# Designing a minibinder against a Rhodospirillales histidine kinase

The target is a histidine kinase from Rhodospirillales, possibly a single domain of it.

Target sequence: MSNAHESPSQAAAGLDDLITPDQLRTIAEEREMAMLREALEADKKRQKDQDSVREAFMNQHVRPDAKERFTRAVREAAERGVKEIQVARFPSSWCTDGGRAINNFEPDWPNSLTGYAREAYEVYERVLKQKGYKLRAQILDYPGGMPGDVGLFLRW

Starting binder sequence: LFSFEGPEEMLEAMEELVEKYEEAVANGAASDKEEKIVELYDLMKNGEMSEEVVLAKYQVVLSQ

A model of the two together, with the target as the first chain:
Amino acid sequence: MSNAHESPSQAAAGLDDLITPDQLRTIAEEREMAMLREALEADKKRQKDQDSVREAFMNQHVRPDAKERFTRAVREAAERGVKEIQVARFPSSWCTDGGRAINNFEPDWPNSLTGYAREAYEVYERVLKQKGYKLRAQILDYPGGMPGDVGLFLRW
Amino acid sequence: LFSFEGPEEMLEAMEELVEKYEEAVANGAASDKEEKIVELYDLMKNGEMSEEVVLAKYQVVLSQ
């Protein structure tokens, strides 16, 4: 009996259970779906965090130490030769009109402010305006071509 | 007057308060605000709350 020579069938033994093209396609599909699920969960978490920050913004008030902090900020800016400082930054979506009035330079833009930005404007109008300070608003960036964050700037 | 400190400055202020908190508790001087701030800091360090949310809530506590 001629032995020791492996038949082609024995040389292929154990290869019948090799991974198939269908199994490879399934692996690729599952990875793609996993990546999509991860992106969706990241978006949900980001949205939840943004909602929490917005809620905090709606409940924040002018701090009791605001005079000291203001005085330090404007003195430091003046020492650098600067004639304005940024005093607030927030998403334009937090305005009642989504930032339209600010983006279009409409004179009634203060009416679109909410939360802490509204309170800050009221302090400006009550105290700082009569001292000669000017307050302006500007859209700071346009991600995807849409208005992004609003900046409020105090000028002198 | 409004938002003058950046995130790094606020985190440093929180860390300083946390470092002093045990002494404040031992002396019976810890305030409700200090306790809330320490709780926020712990949530951030434990990964239970993002830094962005923690800093926003920190500013609310300081404004109360």

No experiment stands behind these structures or binding outcomes; all are computed predictions.

## E52D + S63A

Introducing E52D + S63A into the binder sharply decreases its predicted affinity. In the starting design, which is the current lead, two residues of binder helix 3 reach the target: Glu52 rests against target Val53, and Ser63 touches target His61 and hydrogen-bonds to its backbone. Aspartate shortens the first side chain and alanine removes the hydroxyl from the second. The candidate has no reliable docked position, and either mutation could be responsible.

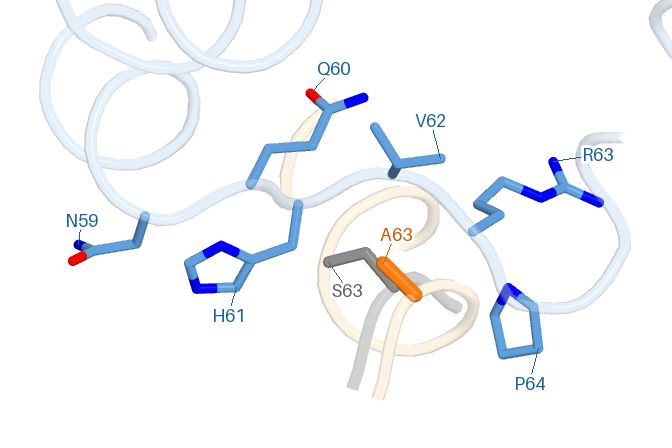
S63A laid onto the earlier design's pose near target His61 and Pro64, with the old side chain gray, the new one orange and target residues blue. Dashes in these pictures mark polar contacts in a single prediction; some don't hold up in repeat predictions, and the text doesn't count them.

## Q64A

Q64A appears inconsequential for predicted binding. The binder's last residue makes no steady target contact as glutamine or alanine, which probably explains the tolerance. Binder Leu1 gains a contact with target Leu128, without evident benefit, and the current lead stays.

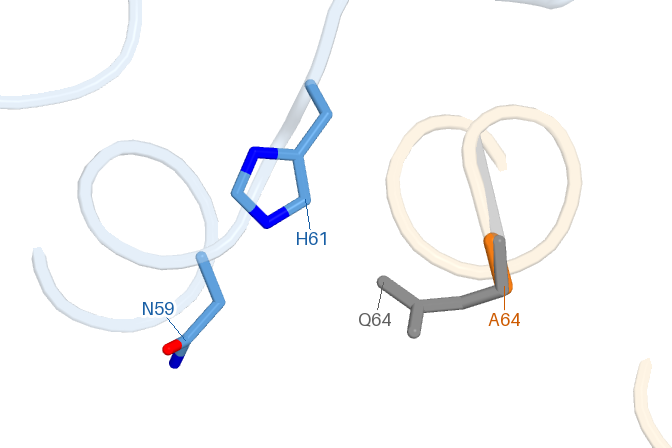
Q64A with target Asn59 and His61.

## L62I

Carrying L62I, the modelled complex appears about as stable as the current lead. Leucine and isoleucine at this helix 3 position both lie against target Arg63. They are equally large and nonpolar, and the contact seems indifferent to where the side chain branches. Leu62 is kept.

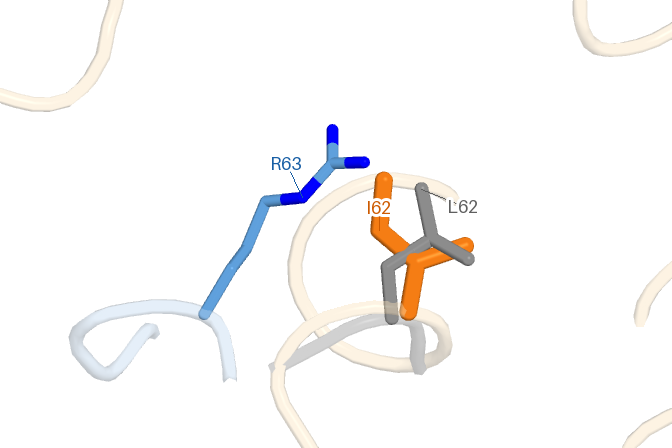
L62I beside target Arg63.

## S3A + A56V

Against the target, the S3A + A56V candidate is predicted to perform far worse than the current lead. Binder Ser3, in the N-terminal loop, forms a backbone-to-backbone hydrogen bond with strand residue Val87 of the target, while binder Ala56 sits against target Val53. The candidate cannot be placed with confidence. Alanine could in principle keep a backbone bond, so crowding by valine is a plausible cause, though the pair does not separate the effects.

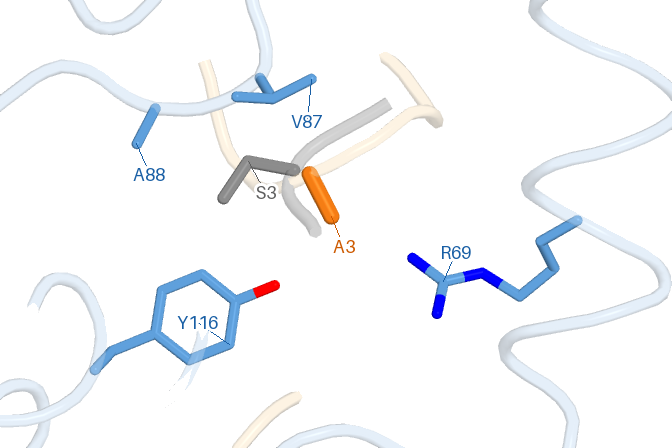
S3A near target Arg69, Val87, Ala88 and Tyr116.

## F4V + E52Q

Once F4V + E52Q is introduced, the binder is predicted to be neither tighter nor weaker. Binder Phe4 nestles among target Arg69, Phe70, Ala73, Ile85 and Val87, a mostly nonpolar patch between helix and strand. Valine reaches only Ala73. Binder Gln52 keeps glutamate's length and its contact with target Val53. The contacts do not explain why losing so much packing costs so little, and the candidate is not adopted.

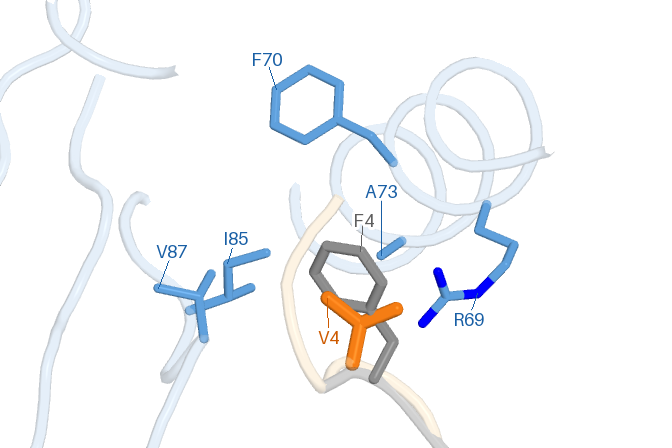
F4V with target Arg69, Phe70, Ala73, Ile85 and Val87.

## L1M + E5I

Due to L1M + E5I, the predicted interaction is severely undermined. In the current lead, binder Leu1 touches target Val123, and binder Glu5 forms salt bridges with target Arg69 and Arg72. The candidate finds no dependable binding mode. Methionine remains nonpolar, whereas isoleucine cannot pair with arginine, making the lost charge the likelier, though unproven, cause.

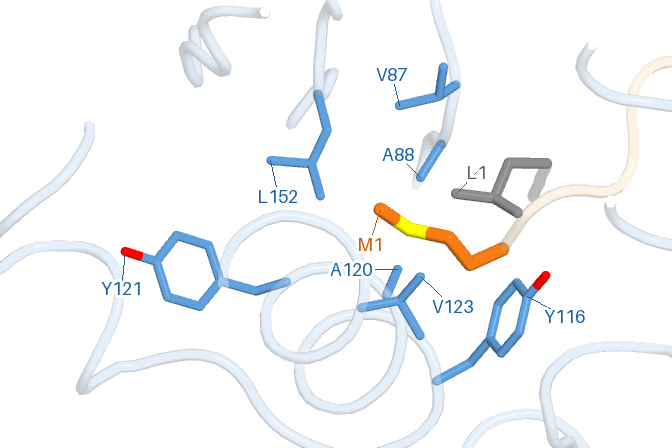
L1M laid onto the earlier design's pose near target Tyr116, Ala120 and Val123.

## F2Y + F4W

Introducing F2Y + F4W increases the binder's predicted affinity, and this candidate becomes the current lead. Previously, binder Phe2 lay against target Val87 and Ala120, with its backbone hydrogen-bonded to Arg69 and Tyr116, while Phe4 occupied the patch around target Phe70.

In this model, Tyr2 only grazes target Gln86, Val87 and Tyr116, Trp4 only brushes Gln86, and binder Ser3 loses its backbone bond to Val87. Both new side chains are larger aromatics able to donate a hydrogen bond, and the loop seems to rearrange. These faint contacts do not explain the gain, and neither mutation can be credited alone here.

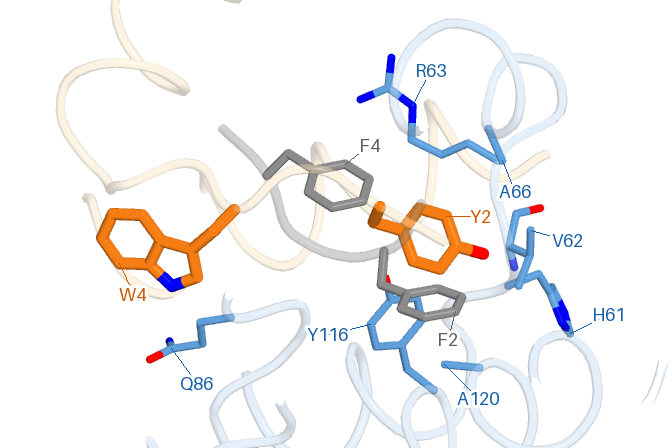
F2Y + F4W with target Arg63, Gln86, Tyr116 and Ala120.

## Q59Y

Q59Y appears detrimental to predicted binding. Binder Gln59, in helix 3, only skims target Gln60. Tyrosine extends toward Arg63 and Arg69 as well, but touches them all lightly. The ring may add bulk at a polar edge without finding a surface to settle on. Gln59 stays.

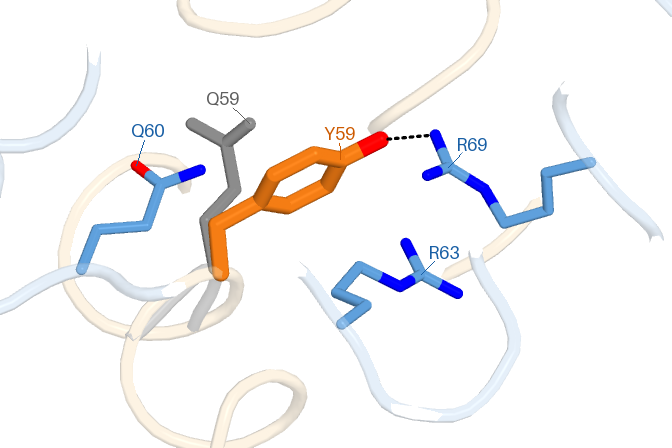
Q59Y with target Gln60, Arg63 and Arg69.

## M10L

Carrying M10L, the modelled complex appears more stable than the current lead. Position 10 lies in binder helix 1, and neither residue there contacts the target steadily, so the interface offers no direct explanation. Leucine is less flexible than methionine and favors helices, so it might steady the structure that follows the N-terminal loop. The new current lead carries F2Y + F4W + M10L.

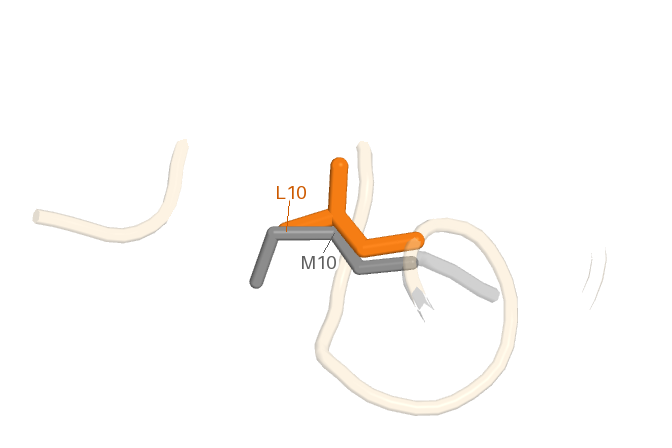
M10L, with no target residue close enough to be drawn.

## A56L

Against the target, the A56L candidate is predicted to perform far worse than the current lead. The methyl group of binder Ala56 meets target Val53, and with leucine in its place no convincing complex emerges. Together with the earlier valine-containing candidate, this suggests that the two helices approach too closely for a larger side chain, even a nonpolar one.

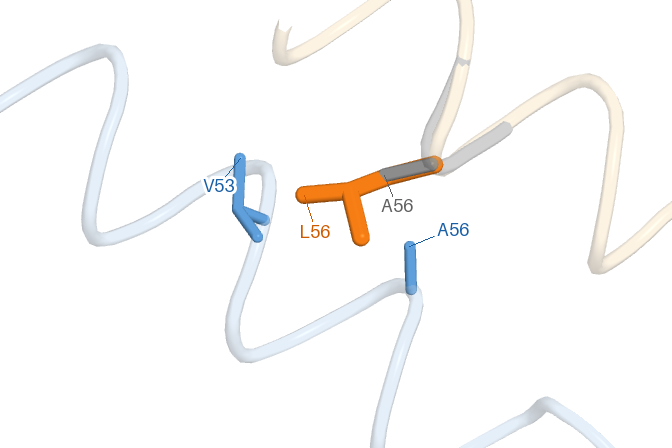
A56L laid onto the earlier design's pose beside target Val53 and Ala56.

## S63Q

Once S63Q is introduced, the binder is predicted to be much weaker. Serine's hydrogen bond to the backbone of target His61 gives way to a model with no trustworthy docking. Glutamine can also donate hydrogen bonds, but from much farther out. Since alanine also featured in a steep loss, the site probably needs a donor on a short side chain.

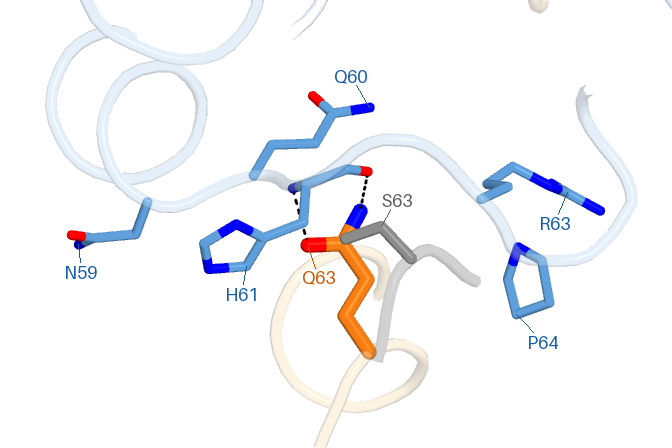
S63Q near target Gln60, His61 and Pro64.

## Y2F

Due to Y2F, the predicted interaction is undermined. As modelled in the current lead, binder Tyr2 uses its backbone to hydrogen-bond with target Gln86 and the backbone of Arg89. Binder Trp4 also pairs with the Gln86 backbone, so the loop runs along the target strand.

Phe2 instead settles among target Val53, Phe57, Gln60, Trp94 and Tyr116, and its backbone bonds to Tyr116. The Trp4 backbone bond disappears, as does the contact of binder Ser3 with target Val87. Without the hydroxyl, the ring may favor a greasier site and pull the loop off the strand. Tyr2 is retained.

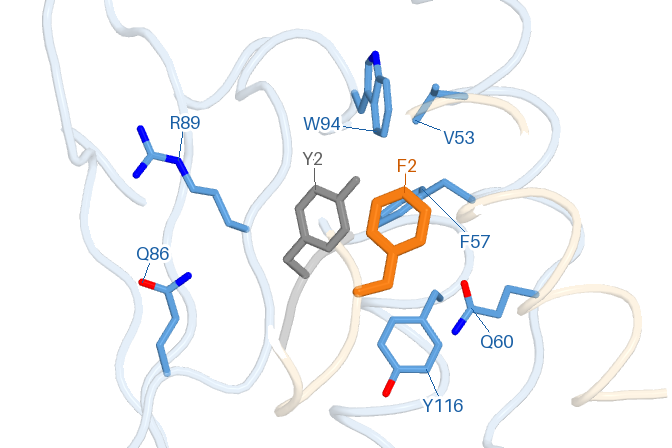
Y2F with target Phe57, Gln86, Arg89, Trp94 and Tyr116.

## E5A

Introducing E5A greatly decreases the binder's predicted affinity. Binder Glu5 forms a salt bridge with target Arg69 in the current lead, and the alanine candidate has no well-defined placement. This mutation stands alone, supporting the suspicion raised by E5I that the carboxylate helps anchor the loop.

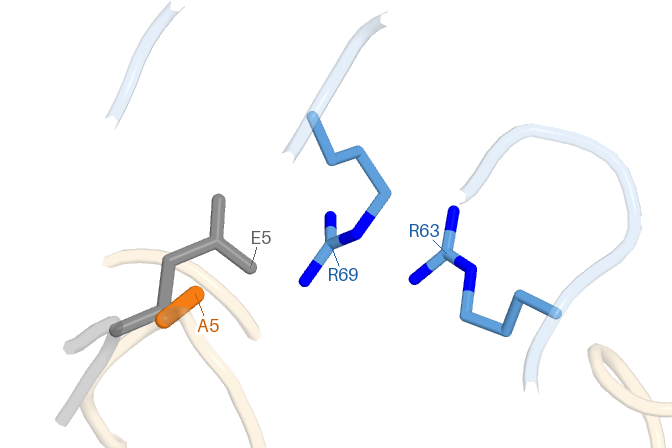
E5A with target Arg63 and Arg69.

## A56E + S63D

A56E + S63D appears highly detrimental to predicted binding. The contacts of binder Ala56 with target Val53 and binder Ser63 with target His61 give way to an uncertain docking. Glutamate brings bulk and charge to a close nonpolar contact, and aspartate, though short, normally cannot donate a hydrogen bond. Either change could account for the loss.

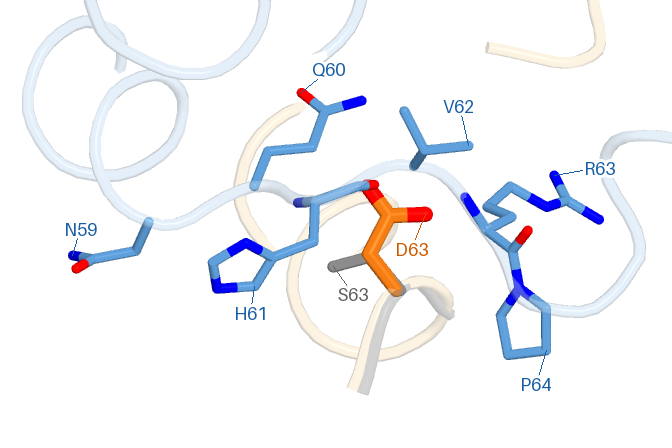
S63D laid onto the earlier design's pose near target Gln60, His61 and Arg63.

## Y2L

Carrying Y2L, the modelled complex appears less stable than the current lead. Binder Leu2 leans on target Phe57 and Tyr116 in place of tyrosine's backbone bonds to Gln86 and Arg89. Binder Ser3 again leaves target Val87, and Trp4 loses its bond to Gln86. A new hydrogen bond from Ser3 to target Arg69 and a salt bridge from Glu5 to target Arg72 apparently do not make up for the lost strand pairing.

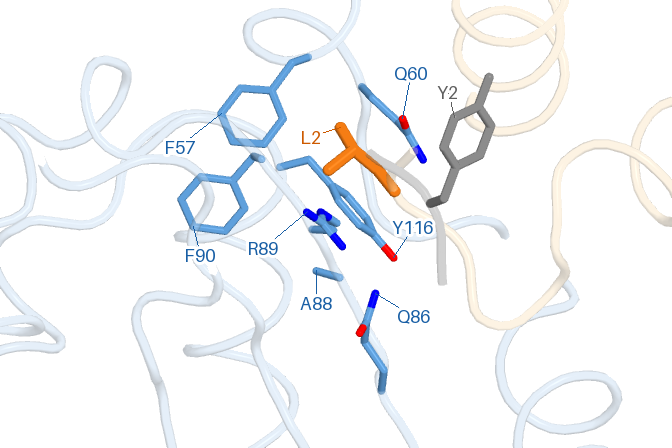
Y2L with target Phe57, Gln86, Arg89 and Tyr116.

## L1R + E52Y

Against the target, the L1R + E52Y candidate is predicted to perform far worse than the current lead. Binder Leu1 now rests on target Val53 and pairs with the backbone of Arg89. Arg1 makes only glancing contact with Gln86, Arg89 and Phe90, and binder Ser3 slips off target Val87. Binder Tyr52 keeps glutamate's contact with target Val53 and adds Asp49. A positive charge near Arg89 may unsettle the loop, although the tyrosine could also contribute.

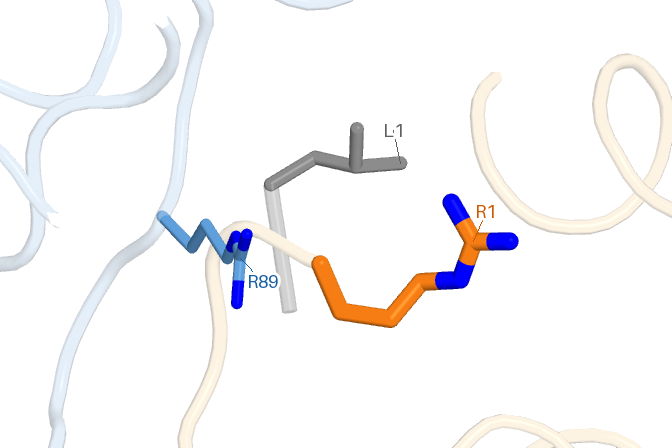
L1R beside target Arg89, with the old binder laid onto the new pose.

## Y2I

Once Y2I is introduced, the binder is predicted to be weaker. Tyrosine's backbone bonds are replaced by light touches on target Val53, Gln60, Val87, Arg89 and Tyr116. Binder Ser3 loses target Val87, and Trp4 loses both its contact with Ile85 and its bond to Gln86. Like phenylalanine and leucine, isoleucine lacks a polar tip and seems unable to keep the loop aligned with the strand.

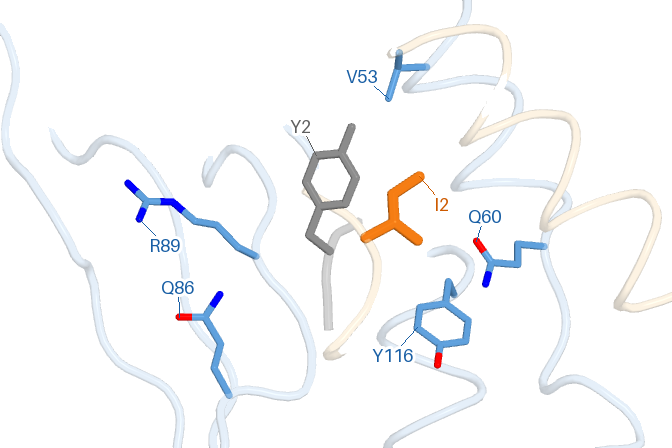
Y2I with target Val53, Gln86, Arg89 and Tyr116.

## L1F

Due to L1F, the predicted interaction is badly undermined. Binder Leu1's contact with target Val53 and backbone bond to Arg89 are exchanged for packing against Phe57, Gln60, Phe90, Trp94 and Tyr116. Meanwhile binder Ser3 leaves target Val87, and Trp4 parts from Ile85 and Gln86. Much as with Phe2, an aromatic cluster seems to capture the ring at the expense of the strand pairing.

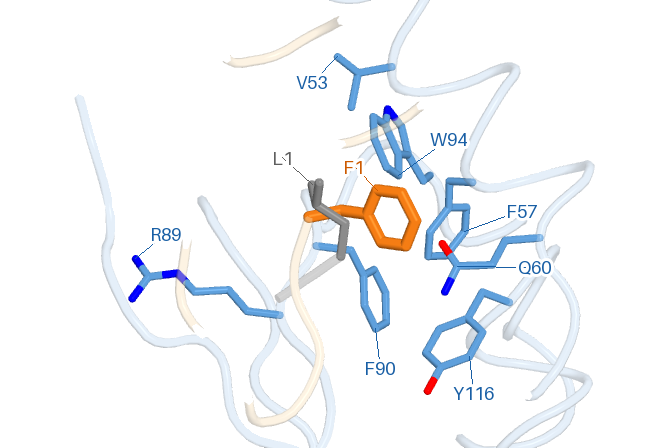
L1F with target Phe57, Arg89, Phe90, Trp94 and Tyr116.

## What this target wants from a binder

The best design overall carries F2Y + F4W + M10L. It is predicted to bind far better than the starting design, with a confidently modelled interface.

Final binder sequence: LYSWEGPEELLEAMEELVEKYEEAVANGAASDKEEKIVELYDLMKNGEMSEEVVLAKYQVVLSQ

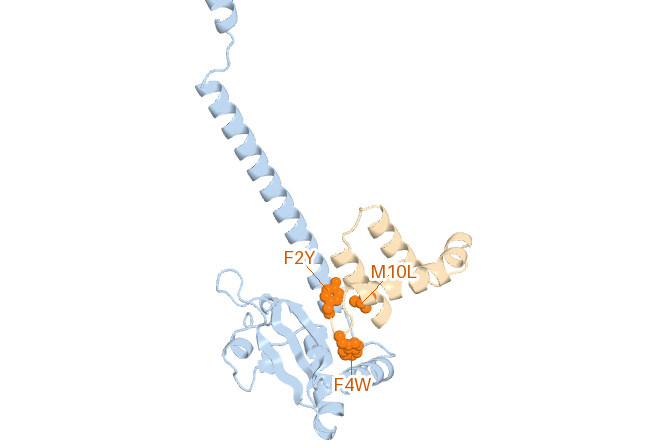
The whole final complex, with the target pale blue, the binder pale orange and the side chains that differ from the start as orange spheres.

The predictions favor an N-terminal loop that follows the target strand, with the backbones of binder Leu1 and Tyr2 bonded to target Arg89 and that of Trp4 to Gln86. They favor leucine at position 1, tyrosine at 2 and a negative charge at 5, opposite target Arg69. Trp4 fills the patch around target Phe70, Ile85 and Val87, although the need for so large a ring is not established. Away from the interface, leucine is preferred to methionine at 10.

On helix 3, the predictions favor tiny Ala56 against target Val53 and the short hydroxyl of Ser63 at the His61 backbone. Binder Ser50 and Val53 meet target Asp49, and binder Val60 meets target Ala56, Asn59 and Gln60, but these positions are untested. Isoleucine at 62 and alanine at 64 are tolerated, as is glutamine at 52 alongside F4V.

The changes to avoid, by these predictions, are bulk at 56, tyrosine at 59, and the loss of either Glu5 or Ser63. Added packing around target Phe57 and Tyr116 is also disfavored when it draws the loop away from its strand.